Q: How does the starting antibody Fv sit on its target, a GST N-terminal domain-containing protein from a Chloroflexota bacterium?

Target: MDNADEAVLYGSDESLESTAMVALLNELGVQFEYRRVDRDPAAMREWEQLDGERVPLLRMGKYAIVHGLDRVKVQQLFGWVGC

Starting design: VH: EVQLVESGGGLVQPGGSLRLSCAASGFTLSSHPMNWVRQAPGKGLEWVGEILKKKKPPTTHYAESVKGRFTISRDDSKNSLYLQMNSLKTEDTAVYYCARVNVIFTDLMNPSENFDPWGQGTTVTVSS VL: DIVMTQTPLSLSVTPGQPASISCKSSQSLLYSTNRYLLNWVLQKPGQSPQRLIYEASNRLSGVPDRFSGSGSGTDFTLKISRVEAEDVGVYYCMQSLGHYTFGQGTKLEIK

The predicted pose of the binder on its target:
């Protein structure tokens, strides 16, 4: 089992884009851990170390990072959603 | 050759002000989170505050015991970190260290932070 | 700020004997499922602090297996199964969930 492929989403309670990303990941059936940069100093430090400038930020393993609500890139990472 | 050197400590009366400096060599200071940590005589370590990397303005956080009285800043052109201390109290008497944060992704998508290097410290004495 | 309380503040141990240090936090250090952001660090005489244990129970690379951490929630323990002369120094628990805070330190000496 390779935990490096687990998805982590950095977001905030007041961010509509973070809420939209949560909805997108749920629609795609993606399991993820949600970390609140506006509530948790540990999450803020992680997000800043990933060169986060806004929320949401999605991290998949070491190298797959999505800045902002980029629906196309998320769908490419996790496969297709019905046509 | 990576070094941090603190300066600016001294004797000051309660209510006074002091500015500590931390000069970095061998690395770019603004590319790393930086911290101030203090150690009162005969006591353990106490985190004072942090300044995070690269953003303008940079994000800072402070221990509750110093919030509103202490300010962390840096000057990228001088590769230096500063701690401005105002409204000093006798309980602020300590050796003050600056420390660089190195982040290592060692486990399970979680960064592992290590304070390295530390400076040798500068002594602040607040006494009437 | 999260308050960290260590006991004992001092230990004097015969070489080869075990040592145990307790750390309590003023609130849960749970960050995510089964992950507690509690660290154990050692400051040897004349050196900067070095981390031994992260996330309550995980040894950093190069840390001898005689060091073990345990605990959850607000209660954490560092154990040294067989103390050696090189283990002398001050041990701190430190939480990284919030603004960093340290316990008071436990000075370990060899008698």
């Amino acid at each position: 089992m390779d935990n490096a492929d687990e998805a982590v989403l950095y977001g905030s309670d007041e961010s509509l884009e973070s809420t939209a990303m949560v909805a997108l990941l749920n629609e795609l059936g993606v399991q993820f851990e949600y970390r609140r940069v506006d509530r948790d100093p540990a999450a803020m430090r992680e997000w800043e170390q990933l060169d986060g400038e806004r929320v949401p930020l999605l991290r998949m393993g070491k190298y797959a990072i999505v800045h902002g609500l980029d629906r196309v890139k998320v769908q490419q990472l996790f496969g297709w959603v019905g046509c | 050759e990576v070094q941090l050197v603190e300066s600016g400590g001294g004797l000051v009366q309660p209510g006074g002000s002091l500015r500590l400096s931390c000069a970095a060599s061998g690395f770019t200071l603004s590319s790393h989170p930086m911290n101030w940590v203090r150690q009162a005589p005969g006591k353990g370590l106490e985190w004072v505050g942090e300044i995070l990397k690269k953003k303008k303005p940079p994000t800072t956080h402070y221990a509750e015991s110093v919030k509103g009285r202490f300010t962390i800043s840096r000057d990228d052109s001088k590769n230096s970190l500063y701690l401005q201390m105002n409204s000093l109290k006798t309980e602020d008497t300590a050796v003050y260290y600056c420390a660089r944060v190195n982040v290592i992704f060692t486990d399970l998508m979680n960064p592992s932070e290590n304070f390295d290097p530390w400076g040798q410290g500068t002594t602040v004495t607040v006494s009437s | 700020d999260i308050v960290m309380t260590q006991t004992p503040l001092s230990l004097s141990v015969t070489p080869g004997q075990p040592a145990s240090i307790s750390c309590k936090s003023s609130q849960s250090l749970l960050y995510s499922t089964n992950r507690y952001l509690l660290n154990w660090v050692l400051q040897k005489p004349g050196q900067s602090p070095q981390r031994l244990i992260y996330e309550a129970s995980n040894r950093l690379s190069g840390v001898p297996d005689r060091f073990s951490g345990s605990g959850s929630g607000t209660d954490f323990t560092l154990k040294i199964s067989r103390v050696e002369a090189e283990d002398v120094g001050v041990y701190y628990c430190m939480q990284s969930l919030g603004h960093y805070t340290f316990g008071q330190g436990t000075k370990l000496e060899i008698k």

A: Its loops gather around the target's helix from Pro41 to Leu50, while heavy CDR3 also reaches neighbouring strands. Every structure and outcome here is predicted, with no binding measurements involved. Numbering is sequential along each chain; antibody residues are marked heavy or light, and unmarked ones are the target's.

Q: Light Leu97 makes a backbone hydrogen bond with target Ala42. What does Leu97→Trp do there?

A: It is predicted to weaken binding. Tryptophan only grazes Pro41 and Ala42, and may be too bulky here.

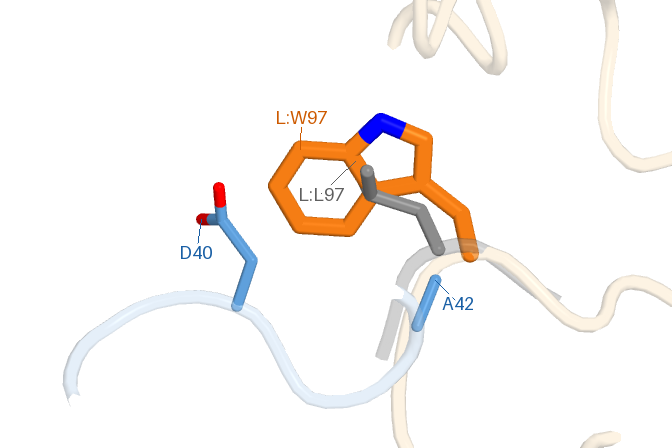
Light Leu97→Trp near target Asp40 and Ala42, with the old side chain gray, the new orange and target residues blue. Throughout, dashed lines are the polar contacts of just the one model drawn; the text counts only contacts that most of the models share.

Q: And light Leu97→Ile/Tyr100→Glu? That tyrosine lies against Arg45 and hydrogen-bonds to it.

A: Computed binding is about level, so the baseline stays. Isoleucine keeps the Ala42 bond and glutamate forms a salt bridge with Arg45, but the pose shifts and heavy CDR3 loses hydrogen bonds, perhaps cancelling any gain.

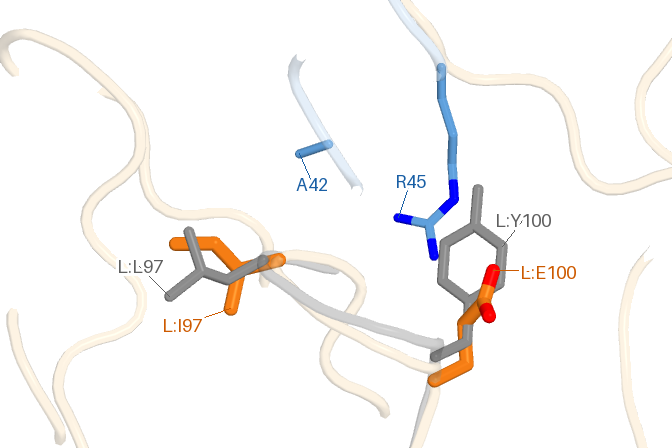
Light Leu97→Ile/Tyr100→Glu with target Ala42 and Arg45.

Q: What about heavy Pro33→Ile, where the CDR1 proline rests on Gln49?

A: This mutant is predicted to bind more tightly and becomes the baseline. Isoleucine meets Arg45 and heavy CDR3 gains hydrogen bonds to the Lys62 backbone, apparently outweighing a lost salt bridge between heavy Glu50 and Arg45.

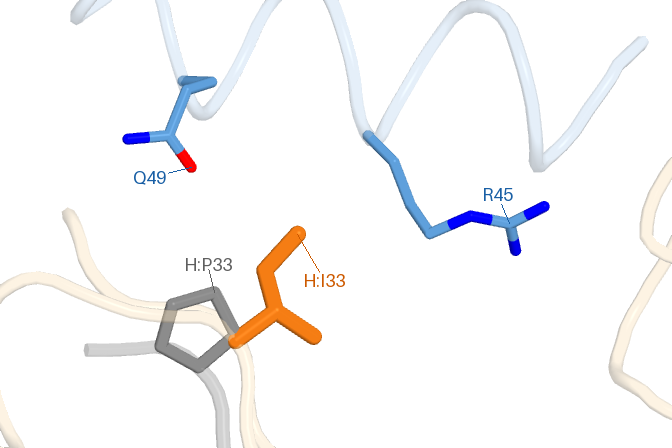
Heavy Pro33→Ile with target Arg45 and Gln49.

Q: Light Tyr31 touches Arg35 and Ala42 and hydrogen-bonds to Ala43 and Glu46. How does light Tyr31→His/Tyr100→Gln fare?

A: Computed binding goes down sharply. No reliable pose emerges, so contacts cannot explain the drop, and neither replacement can be blamed alone.

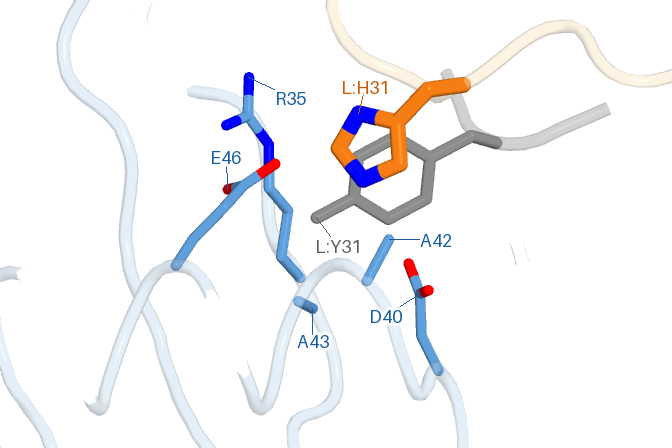
Light Tyr31→His with target Arg35, Ala42, Ala43 and Glu46.

Q: What of heavy Pro111→Leu/light Ser96→Thr? The proline contacts Glu46, and the serine's backbone bonds to Arg45.

A: The pair is predicted to strengthen binding, and both are carried forward. Those contacts persist, heavy Glu50 regains its salt bridge, and heavy Lys55 reaches Trp47. The loops may settle better, though the credit cannot be divided.

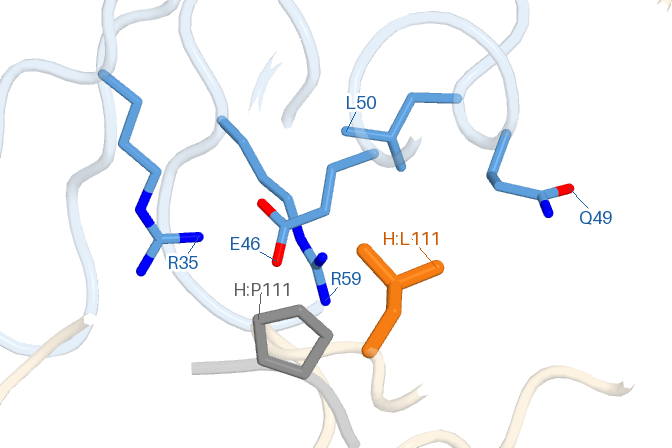
Heavy Pro111→Leu with target Glu46, Gln49 and Leu50.

Q: And light Tyr31→Asn/Leu97→Asp, replacing two residues that contact Ala42?

A: The mutant is predicted to bind more weakly. Asparagine finds no lasting contact, and aspartate only skims Asp40 and Ala42. Losing the ring or bringing two acids together could be responsible.

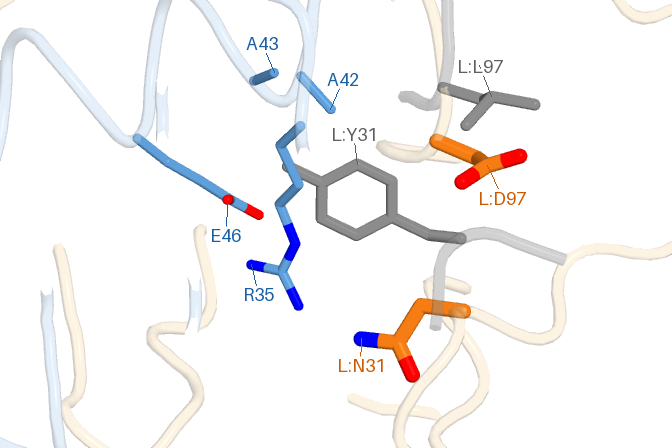
Light Tyr31→Asn/Leu97→Asp with target Arg35, Ala42, Ala43 and Glu46.

Q: Light His99 leans on Pro41. What happens with light His99→Trp?

A: Computed binding hardly moves, and histidine stays. The larger ring also reaches Met44, but heavy Lys55 leaves Trp47, possibly an even trade.

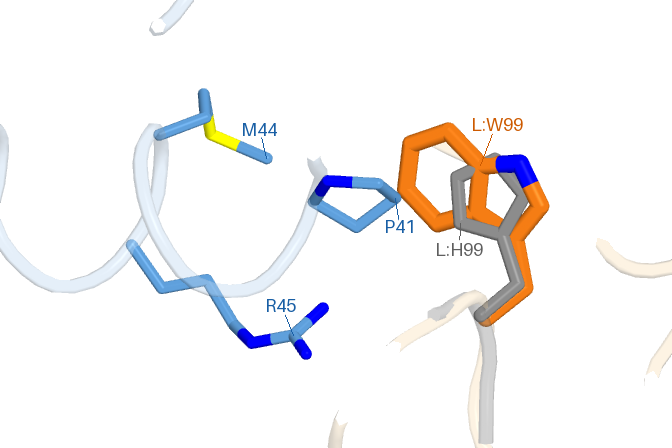
Light His99→Trp with target Pro41, Met44 and Arg45.

Q: Light Arg35 sits near the target's own Arg35. Does light Arg35→Asn matter?

A: Predicted binding is much the same, so it is not kept. Asparagine removes the like-charge pairing without finding a stable partner, suggesting that the repulsion costs little.

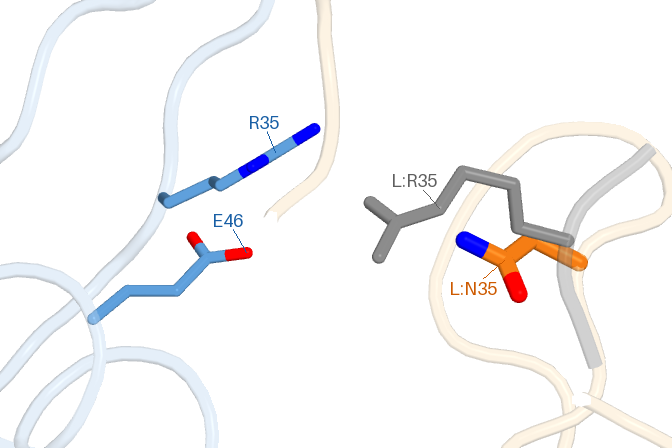
Light Arg35→Asn with target Arg35 and Glu46.

Q: How about light Thr33→Val, where threonine just brushes Asp5?

A: Computed binding holds steady, as does the baseline. Valine makes no consistent contact, so this position seems peripheral.

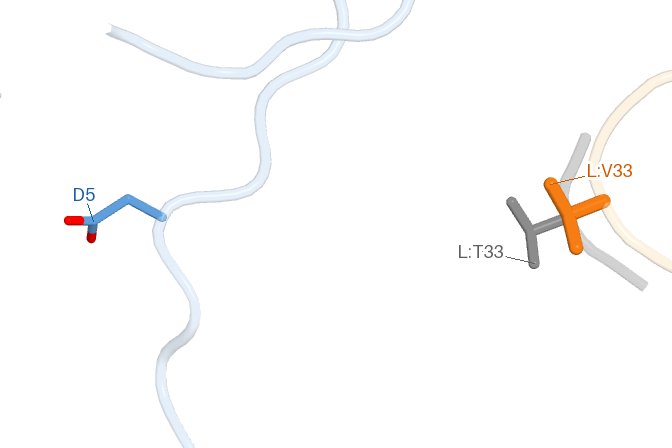
Light Thr33→Val with target Asp5.

Q: Heavy Met109 now touches Asp5, Glu6 and Gly61, with a backbone bond to Arg59. What follows from heavy Met109→Leu?

A: Computed binding goes up, making this the baseline. Leucine keeps the bond and lies against Asp5, Glu6, Ala7, Val8 and Met60. Its branched, less flexible side chain may fit this partly nonpolar patch better. Nearby, heavy Leu108 gains a backbone bond with Lys62.

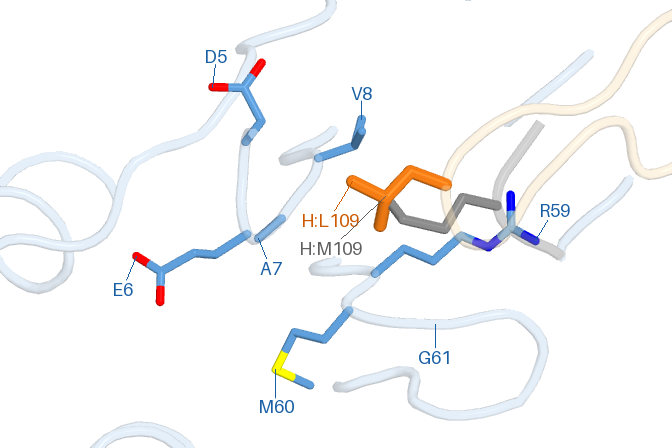
Heavy Met109→Leu with target Asp5 to Val8 and Arg59 to Gly61.

Q: What does light Tyr31→Ile do, given the tyrosine's bonds to Glu46 and the Ala43 backbone?

A: It is predicted to weaken binding. Isoleucine touches only Arg35, probably because spanning from there to the helix takes tyrosine's long ring and hydroxyl.

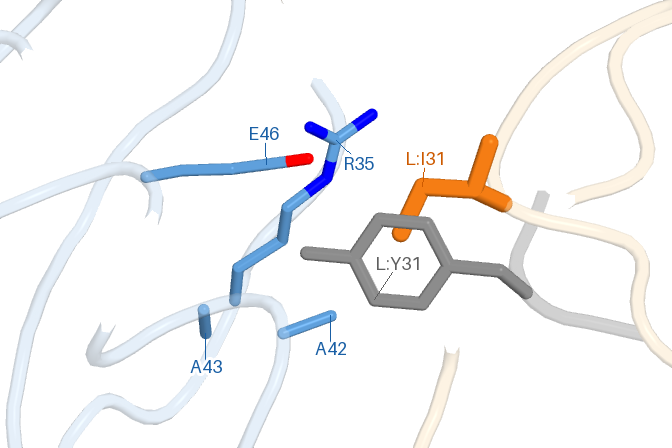
Light Tyr31→Ile with target Arg35, Ala42, Ala43 and Glu46.

Q: And light Leu97→Asn, at the backbone contact with Ala42?

A: Predicted binding is essentially unchanged, and leucine stays. Asparagine loses the bond and merely brushes Pro41 and Ala42, so that bond alone is unlikely to explain the tryptophan result.

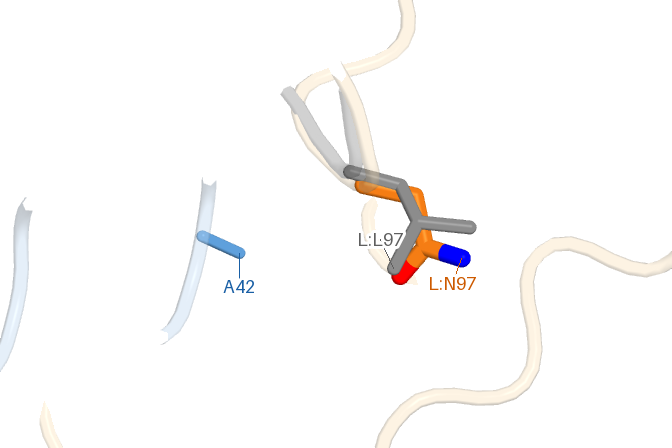
Light Leu97→Asn with target Ala42.

Q: Heavy Lys54, in CDR2, contacts Glu48 and forms salt bridges with Asp51 and Glu53. What about heavy Lys54→Ser/light Tyr100→Trp, which also alters a partner of Arg45?

A: Computed binding goes down. Serine hydrogen-bonds to Glu48 but cannot form the salt bridges, while tryptophan scarcely meets Arg45. Either loss could account for it.

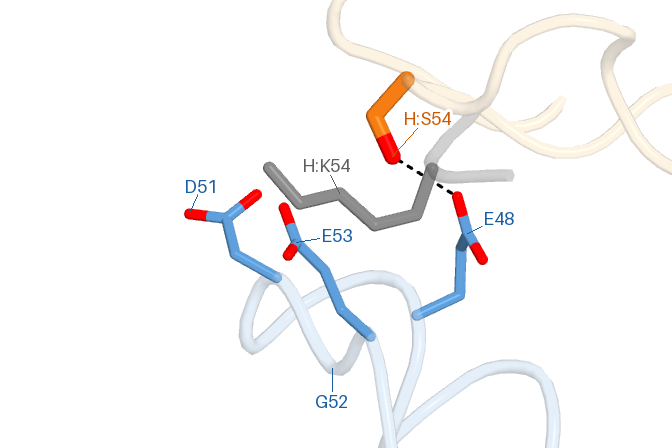
Heavy Lys54→Ser with target Glu48, Asp51 and Glu53.

Q: Heavy Asn110 hydrogen-bonds to target Arg35. How does heavy Asn110→Ser compare?

A: It is predicted to bind more weakly. Serine makes only glancing contact with Arg35, Glu46 and Arg59, and is probably too short to keep the bond.

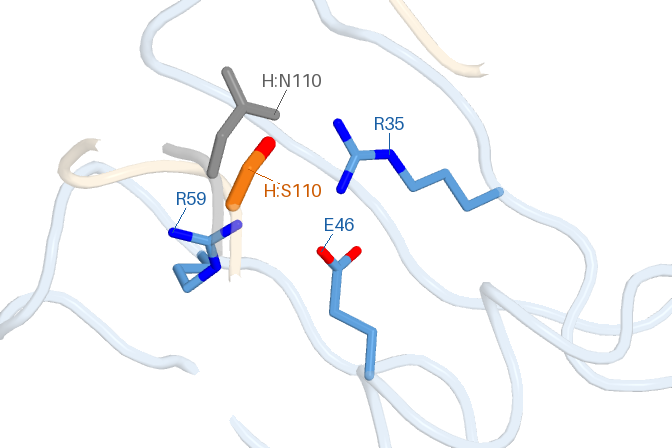
Heavy Asn110→Ser with target Arg35, Glu46 and Arg59.

Q: And light Tyr100→Phe, at the tyrosine that hydrogen-bonds to Arg45?

A: This replacement is predicted to weaken binding. The ring still rests on Arg45, but the bond is gone, and heavy Lys54 loses Glu53. A polar partner for Arg45 seems useful, consistent with glutamate being tolerated in the earlier pair.

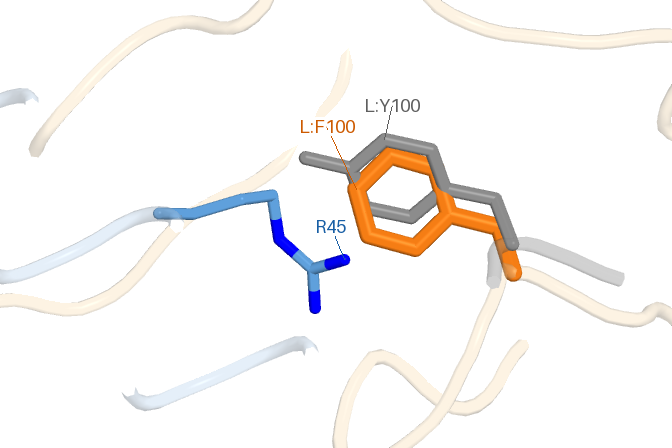
Light Tyr100→Phe with target Arg45.

Q: Which design comes out best overall?

A: The one carrying heavy Pro33→Ile/Pro111→Leu/Met109→Leu and light Ser96→Thr. It is predicted to bind far more tightly than the start, with moderate confidence in the modelled interface.

Final design: VH: EVQLVESGGGLVQPGGSLRLSCAASGFTLSSHIMNWVRQAPGKGLEWVGEILKKKKPPTTHYAESVKGRFTISRDDSKNSLYLQMNSLKTEDTAVYYCARVNVIFTDLLNLSENFDPWGQGTTVTVSS VL: DIVMTQTPLSLSVTPGQPASISCKSSQSLLYSTNRYLLNWVLQKPGQSPQRLIYEASNRLSGVPDRFSGSGSGTDFTLKISRVEAEDVGVYYCMQTLGHYTFGQGTKLEIK

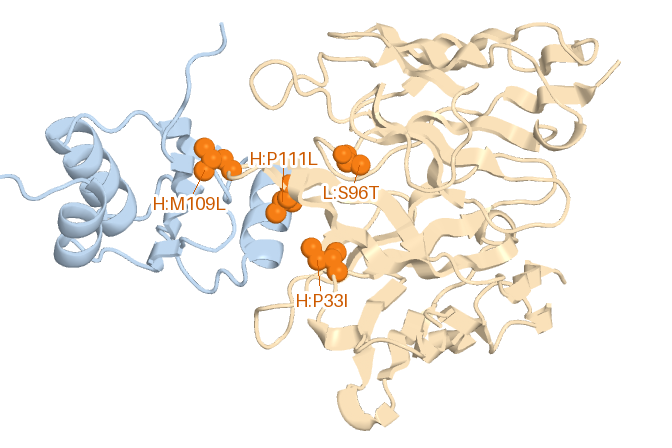
The final complex, with the target pale blue, the binder pale orange and side chains that differ from the start as orange spheres.

Q: What does this target want from a binder?

A: The predictions favor branched nonpolar side chains at heavy 33, against the helix, and heavy 109, against the strands, with heavy Leu111 and light Thr96 supported only as a pair. They also favor polar groups with enough reach: light Tyr31 for Glu46, light Tyr100 for Arg45, heavy Asn110 for Arg35 and, less certainly, heavy Lys54 for the acidic Asp51 and Glu53. Light 33, 35 and 99 tolerate the replacements tried without gain. To preserve computed binding, avoid tryptophan at light 97, shortening heavy Asn110, or stripping the ring from light Tyr31 or the hydroxyl from light Tyr100.